# Reshaping a minibinder against a Fusobacterium DUF2262 protein

The binder covered a mostly helical surface of a DUF2262 domain-containing protein from Fusobacterium. Aromatic and aliphatic side chains lay there beside glycines, which leave the backbone accessible, and several charged residues.

Target sequence: MKWYRTKEKNPVKQEAIAFFMREDDYDEYENGIFTVKKVAEDYYIILHNKDENIDILNLEDEKQEINRKIELEYQNNKFIVESLIAQMGGEFFVRYGLGVKEIEMLGSFKQMGGARLKLNNNKIVRIALNYSDLYDIQFFDGEKIEREYKDVYFDEIIDILLD

Starting design, a helical minibinder of 79 residues: QRRERRRRLYDIFMELLRRLDEYLRKRFGGGDDDDELEELFREFFKYFRKFRRAMKQGDEDEAEEVLQEFKEKLEEFMQ

Here is the predicted structure of the unmutated complex.
């Protein structure tokens, strides 16, 4: 729901989808007008309390769409990180020239792409691509931001890291 | 124009780093000696430092000379 919007138009099904996509521990949902019960993996029946009508809700398509969006966001973030590493001089220069021992990809869903770098001294640097296609860089000491740079051009990253 | 020359010099530098990175992936991809790789990059890192210093000082002639030296060293290394 925070990062997924169903294409379903039926309000009863929308409500059930929102609930069961968020809460995977529940087999039933009820609101006084209808009851939704899980009858199999990804399959629910909707019982309308007043008129004995039965509807079927299949979450398989919704889960596939979410998984497709997750994969698309992952590929986009991967591309951003690979581009960042290339802009920093390549894998070996980043590791041995810049003193980076670990690289972690930032975010996978509608978040700024980029990387979290763990330096040889165990300090953390966050490099994120912003909406202007420039980089925001944050240096951390523990959980606190020690210093930060906004709107950094790709050819300035190395100098900032070597300061 | 000087801004165009600076961009071209930077693009050349990044291409030399890319070539070095690609070569090392092929040569050391399966059993790296971290100490050997670190020493190797320390040698090439000198060219990066000289290049960036020259570019910060606006000495584009020196920057270009450093890139030529880097290129020659890289070509010798890749032989």
């Amino acid at each position: 729901m925070k990062w997924y919007r169903t294409k379903e138009k039926n309000p009863v099904k929308q409500e059930a989808i929102a609930f069961f996509m968020r809460e995977d521990d529940y087999d039933e949902y009820e609101n006084g007008i209808f009851t939704v019960k899980k009858v199999a993996e990804d399959y629910y029946i909707i019982l309308h309390n007043k008129d004995e009508n039965i509807d079927i809700l299949n979450l398989e398509d919704e889960k596939q769409e979410i998984n497709r969006k997750i994969e698309l966001e992952y590929q986009n973030n991967k591309f951003i990180v690979e581009s960042l590493i290339a802009q920093m001089g390549g894998e070996f220069f980043v590791r041995y020239g810049l003193g980076v021992k670990e690289i972690e990809m930032l975010g996978s869903f509608k978040q700024m792409g980029g990387a979290r770098l763990k330096l040889n001294n165990n300090k953390i640097v966050r490099i994120a691509l912003n909406y202007s296609d420039l980089y925001d860089i944050q240096f951390f000491d523990g959980e606190k931001i020690e210093r930060e740079y906004k709107d950094v051009y790709f050819d300035e990253i190395i100098d900032i890291l070597l300061d | 124009q000087r801004r165009e020359r600076r961009r071209r010099l930077y693009d050349i530098f990044m291409e030399l780093l890319r070539r070095l990175d690609e070569y090392l992936r092929k040569r050391f991809g399966g059993g790296d000696d971290d100490d050997e790789l670190e020493e190797l990059f320390r040698e090439f890192f000198k060219y990066f430092r000289k290049f960036r210093r020259a570019m910060k000082q606006g000495d584009e002639d020196e920057a270009e000379e450093v890139l030529q030296e880097f290129k020659e060293k890289l070509e010798e290394f890749m032989q």

All structures were computer models, and every effect on binding was predicted from them rather than measured.

At the start, binder helix 1 ran along target Gln87 to Phe93, while helix 2 covered target Phe92, Phe93, Tyr96, Gly97 and Leu162. Each mutant was made from, and compared with, the best design so far, called the baseline.

## Mutant 1

Predicted binding was reduced by p.Tyr10Phe/p.Leu24Lys/p.Glu38Leu. In the baseline, binder Tyr10 grazed target Asp155, Leu24 lay against target Phe92, and Glu38 against target Tyr96. The mutant could not be placed reliably. A charged lysine may have suited the Phe92 ring poorly, but its effect was not isolated.

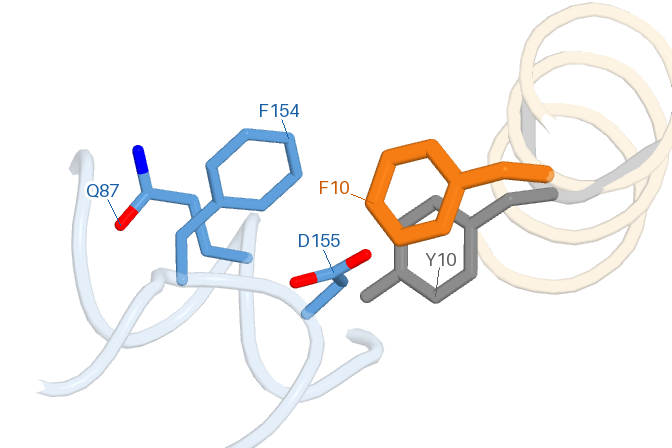
Binder p.Tyr10Phe overlaid on the baseline pose, with the old side chain gray, the new one orange, and target Gln87, Phe154 and Asp155 blue. These views use one predicted model apiece and draw its polar contacts as dashes; only those that persist from model to model count as bonds in the text.

## Mutant 2

The replacements p.Arg25Met/p.Phe45Met/p.Phe48Gln were predicted to be harmful. Binder Arg25 had formed a salt bridge with target Glu91, while Phe45 had covered target Gly97, and Phe48 target Phe93 and Leu162. No dependable complex emerged, plausibly because a charge pair and aromatic packing were removed together.

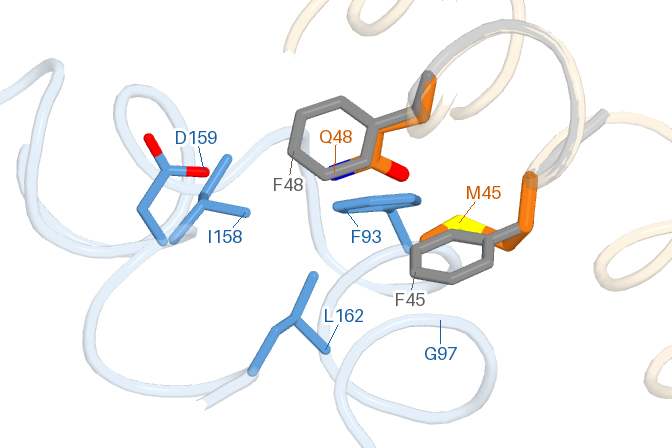
Binder p.Phe45Met/p.Phe48Gln overlaid on the baseline pose, near target Phe93, Gly97 and Leu162.

## Mutant 3

With p.Asp34Val/p.Arg52Glu, predicted binding fell. On helix 2, Asp34 had paired with target Arg95 and hydrogen-bonded to target Tyr96, neither of which a valine side chain can do. Binder Arg52 had brushed target Asp159, where glutamate might be repelled. The mutant's position was too uncertain to check either idea.

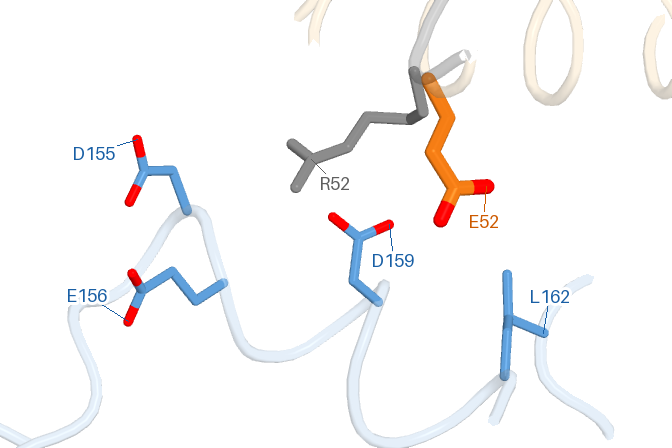
Binder p.Arg52Glu overlaid on the baseline pose, near target Asp155, Glu156 and Asp159.

## Mutant 4

Lengthening two acids, p.Asp21Glu/p.Asp34Glu, reduced predicted binding. Binder Asp21 had hydrogen-bonded to the backbone of target Glu91 and Phe92, and Asp34 had engaged target Arg95 and Tyr96. Charge was conserved, so the extra reach may have disturbed a polar contact, though no trustworthy model showed where.

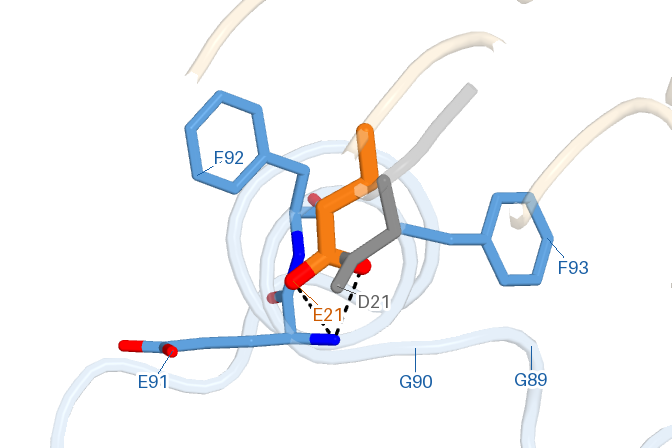
Binder p.Asp21Glu beside target Gly90, Glu91 and Phe92.

## Mutant 5

The pair p.Glu38Met/p.Phe48His was predicted to be harmful. Binder Glu38 had rested on target Tyr96, and Phe48 on target Phe93 and Leu162. The new contacts were unresolved, but histidine's smaller, more polar ring may have covered that hydrophobic patch less well.

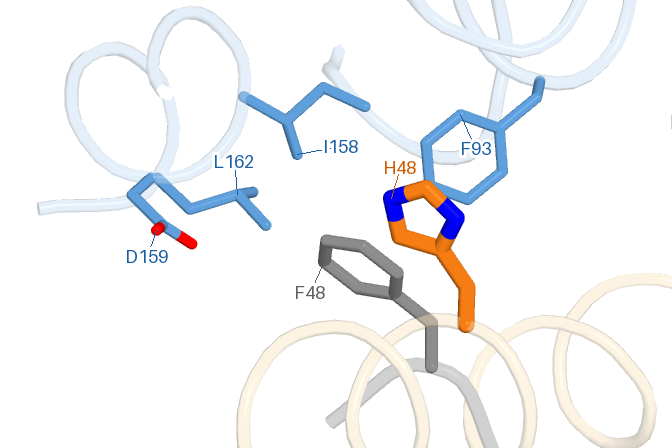
Binder p.Phe48His among target Phe93, Ile158, Asp159 and Leu162.

## Mutant 6

Predicted binding declined with p.Met14Trp/p.Leu17Asn. On helix 1, Met14 had lain along target Gln87, Met88 and Gly89, and Leu17 had spanned target Gly89 and Phe93. The mutant found no convincing placement. Tryptophan could have crowded this close approach, or polar asparagine could have weakened the packing.

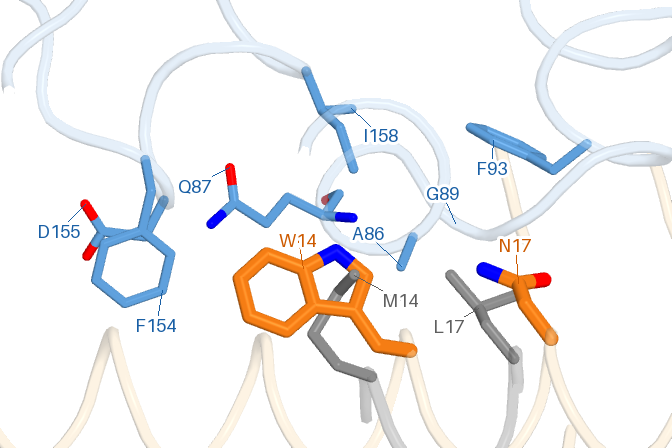
Binder p.Met14Trp/p.Leu17Asn facing target Gln87, Gly89 and Phe93.

## Mutant 7

The combination p.Met14Phe/p.Lys56Gln reduced predicted binding and left the complex ill defined. Binder Lys56 had no lasting target contact, so suspicion fell on position 14, where a rigid ring might follow target Gln87 to Gly89 less easily than flexible methionine.

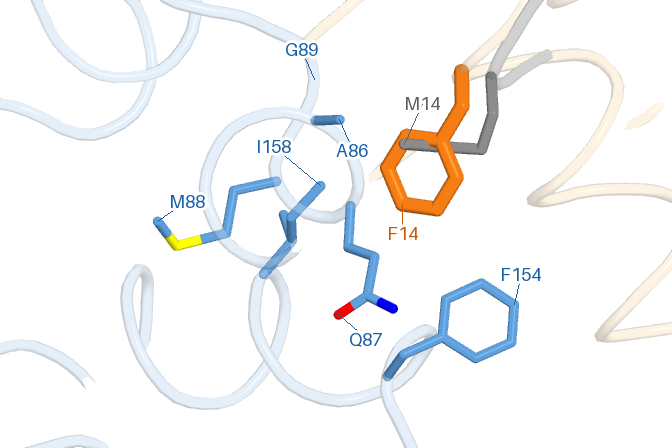
Binder p.Met14Phe near target Gln87, Met88 and Gly89.

## Mutant 8

For p.Asp21Asn/p.Phe41Tyr, the predicted effect was harmful. Binder Asp21 lost the charge that suits backbone amide groups at target Glu91 and Phe92. Binder Phe41, nested among target Phe92, Phe93 and Tyr96, gained a hydroxyl that can be costly to bury. Without a reliable structure, both explanations remained open.

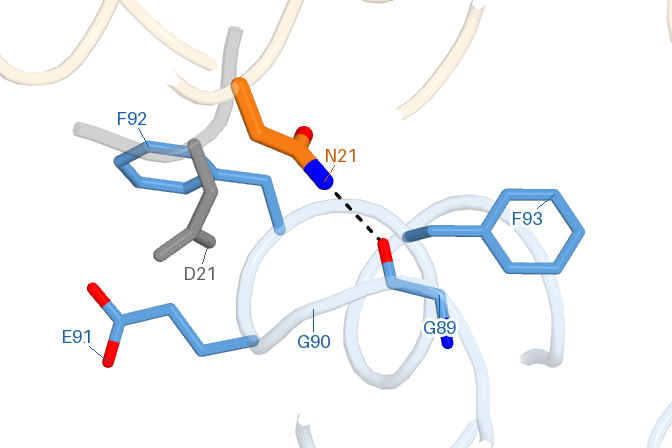
Binder p.Asp21Asn beside target Gly90, Glu91 and Phe92.

## Mutant 9

Binding was predicted to be reduced by p.Phe45Trp/p.Phe48Asp. The binder's two phenylalanines had together covered target Phe93, Gly97 and Leu162. No clear arrangement was obtained; a carboxylate on hydrophobic surface was a likely liability, and tryptophan may have been too bulky.

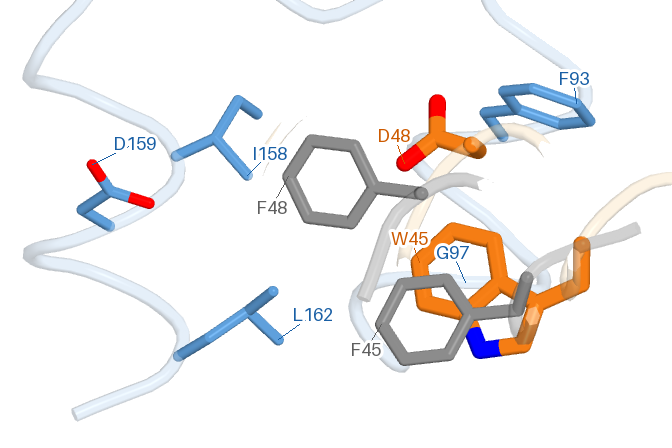
Binder p.Phe45Trp/p.Phe48Asp facing target Phe93, Gly97, Asp159 and Leu162.

## Mutant 10

Predicted binding was essentially unchanged by p.Asp21Glu/p.Arg25Lys/p.Asp35Ala. Binder Glu21 kept the backbone hydrogen bond to target Glu91, close to that residue's like charge, but lost the one to Phe92. Binder Lys25 preserved the salt bridge to Glu91, position 35 stayed off the interface, and Leu37 lost its packing on target Phe92. Conserving the charges apparently sufficed, and the starting design remained the baseline.

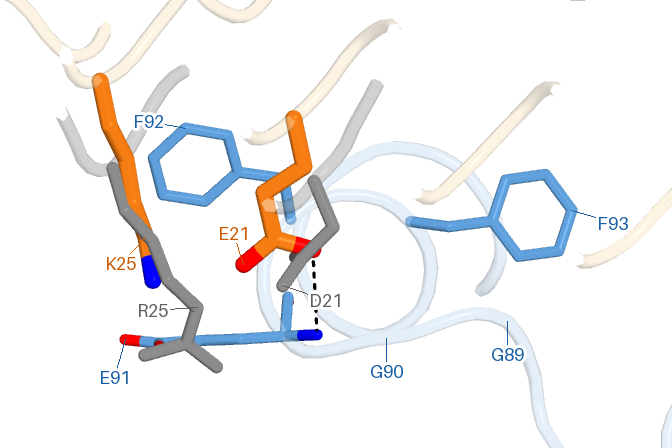
Binder p.Asp21Glu/p.Arg25Lys near target Glu91 and Phe92.

## Mutant 11

The set p.Leu17Trp/p.Phe41Val/p.Phe48Val was predicted to be harmful. Each original binder residue had touched target Phe93. Although the mutant's geometry was uncertain, short valines probably left gaps around that ring which tryptophan could not make up for.

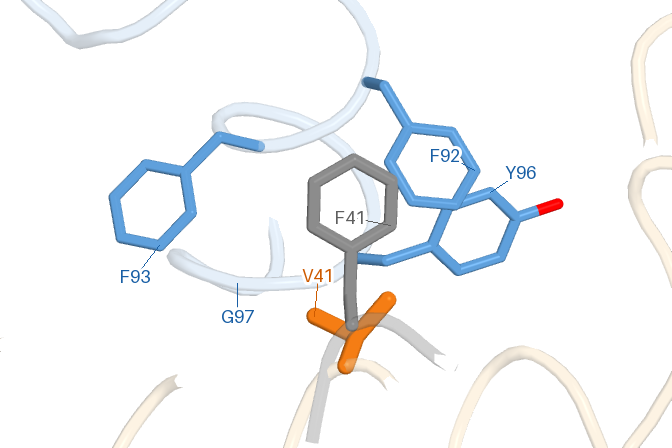
Binder p.Phe41Val among target Phe92, Phe93 and Tyr96.

## Mutant 12

Predicted binding dropped with p.Leu24Met/p.Glu38Ile. Binder Leu24 had leaned on target Phe92, and Glu38 on target Tyr96. Both new side chains could in principle pack against rings, yet no credible complex formed, and the contacts did not explain why.

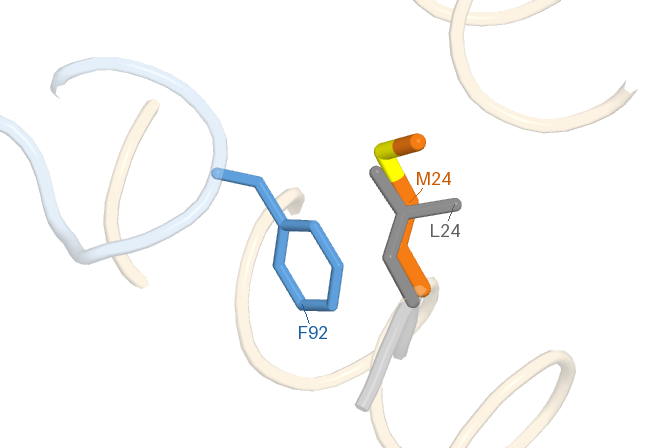
Binder p.Leu24Met beside target Phe92.

## Mutant 13

With p.Tyr10Phe/p.Phe48Tyr, predicted binding improved. Binder Phe10 settled against target Asp155, which tyrosine had only grazed. Binder Tyr48 kept contact with target Leu162, traded Phe93 for Ile158, and hydrogen-bonded to Asp159, against which binder Arg52 now also packed. A ring with a polar tip seemed suited to this border between hydrophobic and acidic surface, although neither replacement was tested alone. This mutant became the baseline.

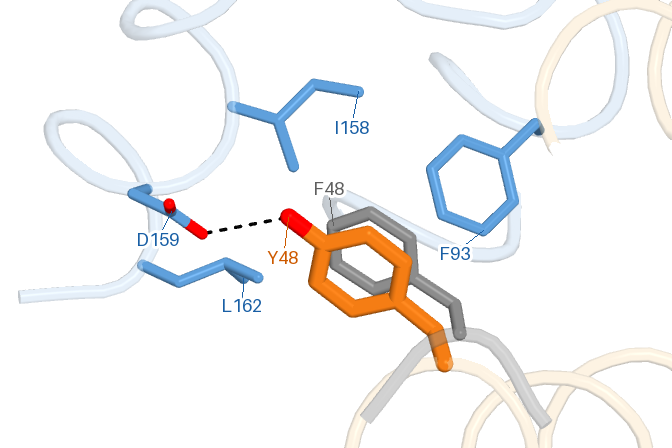
Binder p.Phe48Tyr among target Phe93, Ile158, Asp159 and Leu162.

## Mutant 14

The replacements p.Phe10Asn/p.Asp21Lys/p.Phe28Met were predicted to be very harmful. They removed the binder's ring on target Asp155, its carboxylate at the backbone of target Glu91 and Phe92, and a ring that skimmed Phe92. Placement became unreliable. Lysine's side chain cannot accept those backbone hydrogen bonds, which may have outweighed any attraction to Glu91.

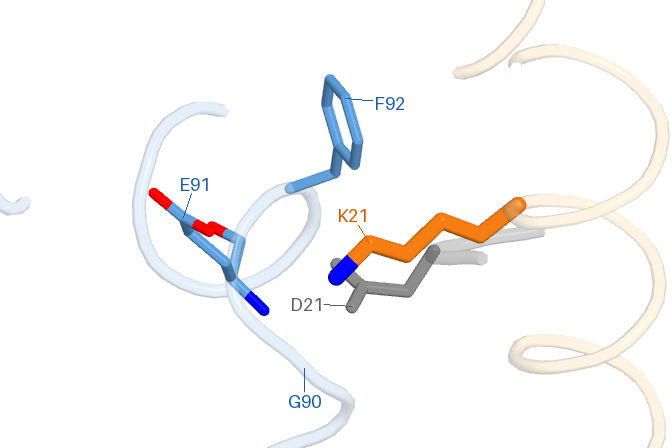
Binder p.Asp21Lys beside target Gly90, Glu91 and Phe92.

## Mutant 15

The pair p.Glu36Ile/p.Phe45Tyr reduced predicted binding. In this baseline, binder Phe45 touched target Phe93 and Leu162, whereas Tyr45 kept only Leu162. Binder position 36 made no steady contact in either form, so lost aromatic packing was the likelier cause.

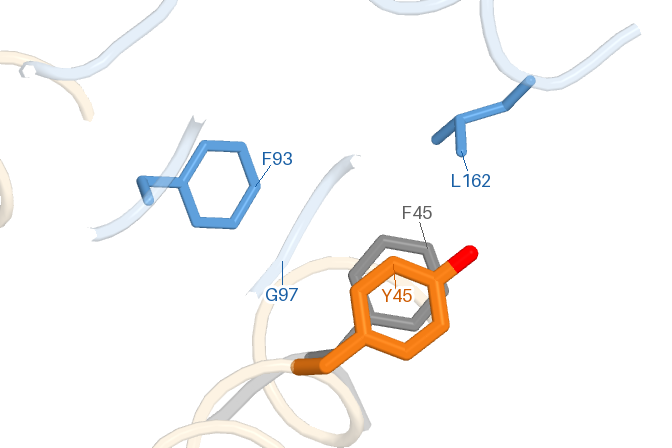
Binder p.Phe45Tyr near target Phe93, Gly97 and Leu162.

## Mutant 16

The combination p.Asp21Glu/p.Glu38Lys was predicted to be helpful. Binder Glu21 kept the backbone hydrogen bonds to target Glu91 and Phe92, and its packing moved from Gly90 to Phe92. Binder Lys38 lay on target Tyr96 as glutamate had, and its long, cationic chain may suit a ring better. Elsewhere, binder Phe10 gained target Phe154, while Met14 lost target Ile158 and Asp34 lost its salt bridge to target Arg95. Glu21 had appeared in mutants 4 and 10 without benefit, which pointed toward Lys38 but did not isolate it. Both were carried forward.

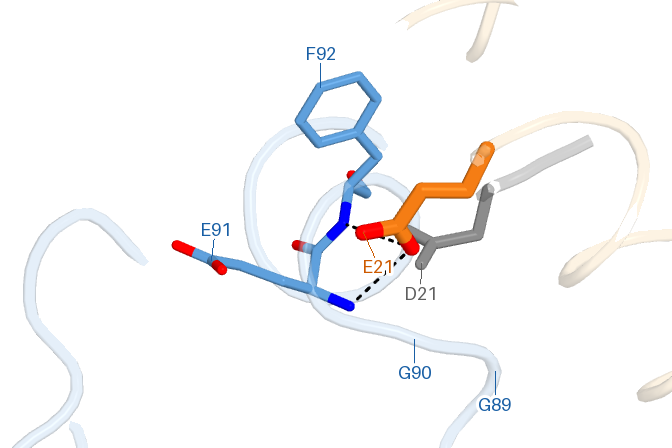
Binder p.Asp21Glu near target Gly89, Gly90, Glu91 and Phe92.

## Mutant 17

Predicted binding was sharply reduced by p.Phe10Gly/p.Leu17Met/p.Arg52Lys. Binder Phe10 had covered target Phe154 and Asp155, and Leu17 target Gly89 and Phe93. Binder Arg52 had hydrogen-bonded to the backbone of target Asp155 and paired with Asp159. The new interface could not be established. Glycine removes packing and tends to loosen helices, and lysine may not have reproduced arginine's bridging.

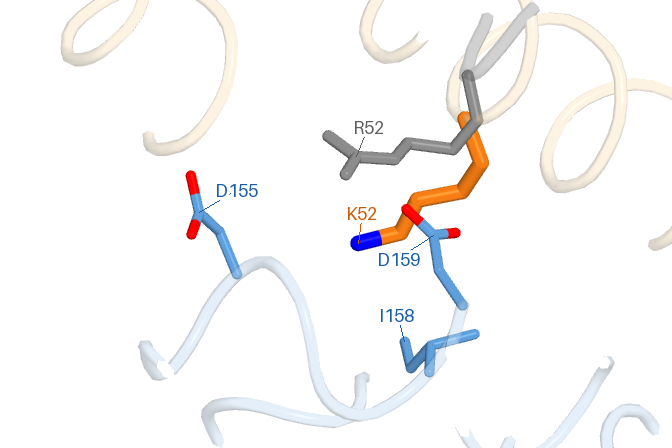
Binder p.Arg52Lys overlaid on the baseline pose, near target Asp155, Ile158 and Asp159.

## Mutant 18

The set p.Asp11Gln/p.Leu17Phe/p.Glu64Gln improved predicted binding. Binder Gln11 packed against target Phe154, which aspartate had scarcely reached, and Phe17 brought a larger surface to target Gly89 and Phe93. Position 64, on helix 3, stayed off the interface. Binder Arg7 gained packing on target Tyr153 and Asp155 and a salt bridge to the latter. Fuller packing and less negative charge near an acidic surface may both have contributed. All three replacements were kept.

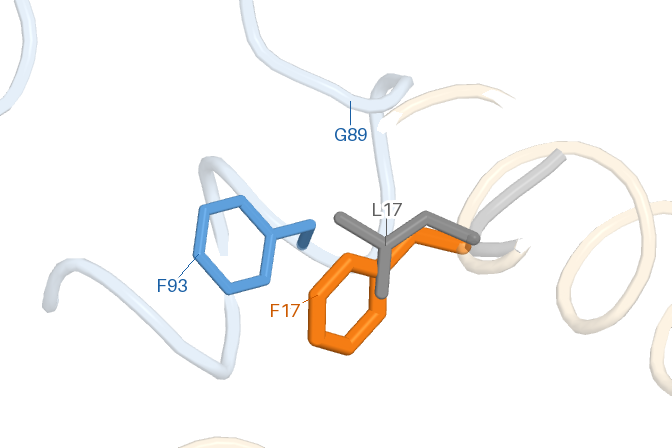
Binder p.Leu17Phe facing target Gly89 and Phe93.

## The final design and the target's preferences

Mutant 18 was the best overall, with predicted binding greatly improved over the start. It carried p.Tyr10Phe/p.Asp11Gln/p.Leu17Phe/p.Asp21Glu/p.Glu38Lys/p.Phe48Tyr/p.Glu64Gln.

Final sequence: QRRERRRRLFQIFMELFRRLEEYLRKRFGGGDDDDELKELFREFFKYYRKFRRAMKQGDEDEAQEVLQEFKEKLEEFMQ

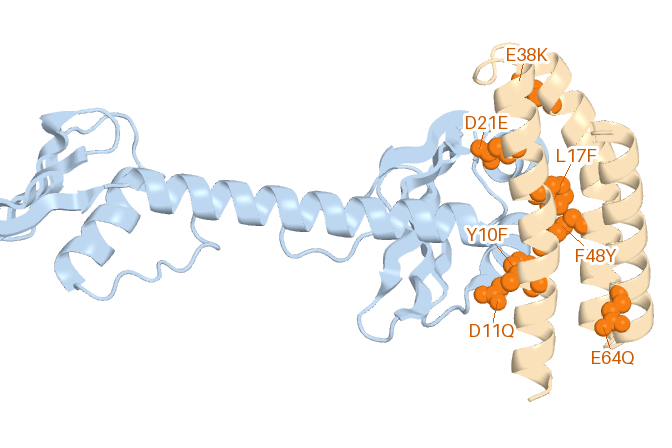
The final complex, with the target pale blue, the binder pale orange, and side chains that differ from the start as orange spheres.

The predictions favored a hydrophobic core around target Phe93, built from binder Met14, Phe17, Phe41, Phe45 and Tyr48, with Leu24 and Leu37 covering target Phe92. In the final model, Tyr48 packed on target Phe93 and Ile158 without its earlier hydrogen bond, so the ring was its more consistent feature.

Around this core, they favored an acid at binder position 21 for the backbone of target Glu91 and Phe92, a positive residue at 25 for Glu91, and binder Asp34 and Lys38 against target Tyr96. Along target Tyr153 to Asp159, binder Phe10 and Gln11 supplied packing, while Arg7 and Arg52 paired with the aspartates.

Because replacements always came in groups, the warnings are inferences. The predictions disfavored designs that shrank the core rings, put charges or small polar groups at hydrophobic contacts, placed an aromatic residue at binder position 14, enlarged Phe41 or Phe45, or gave up the negative charge at 21.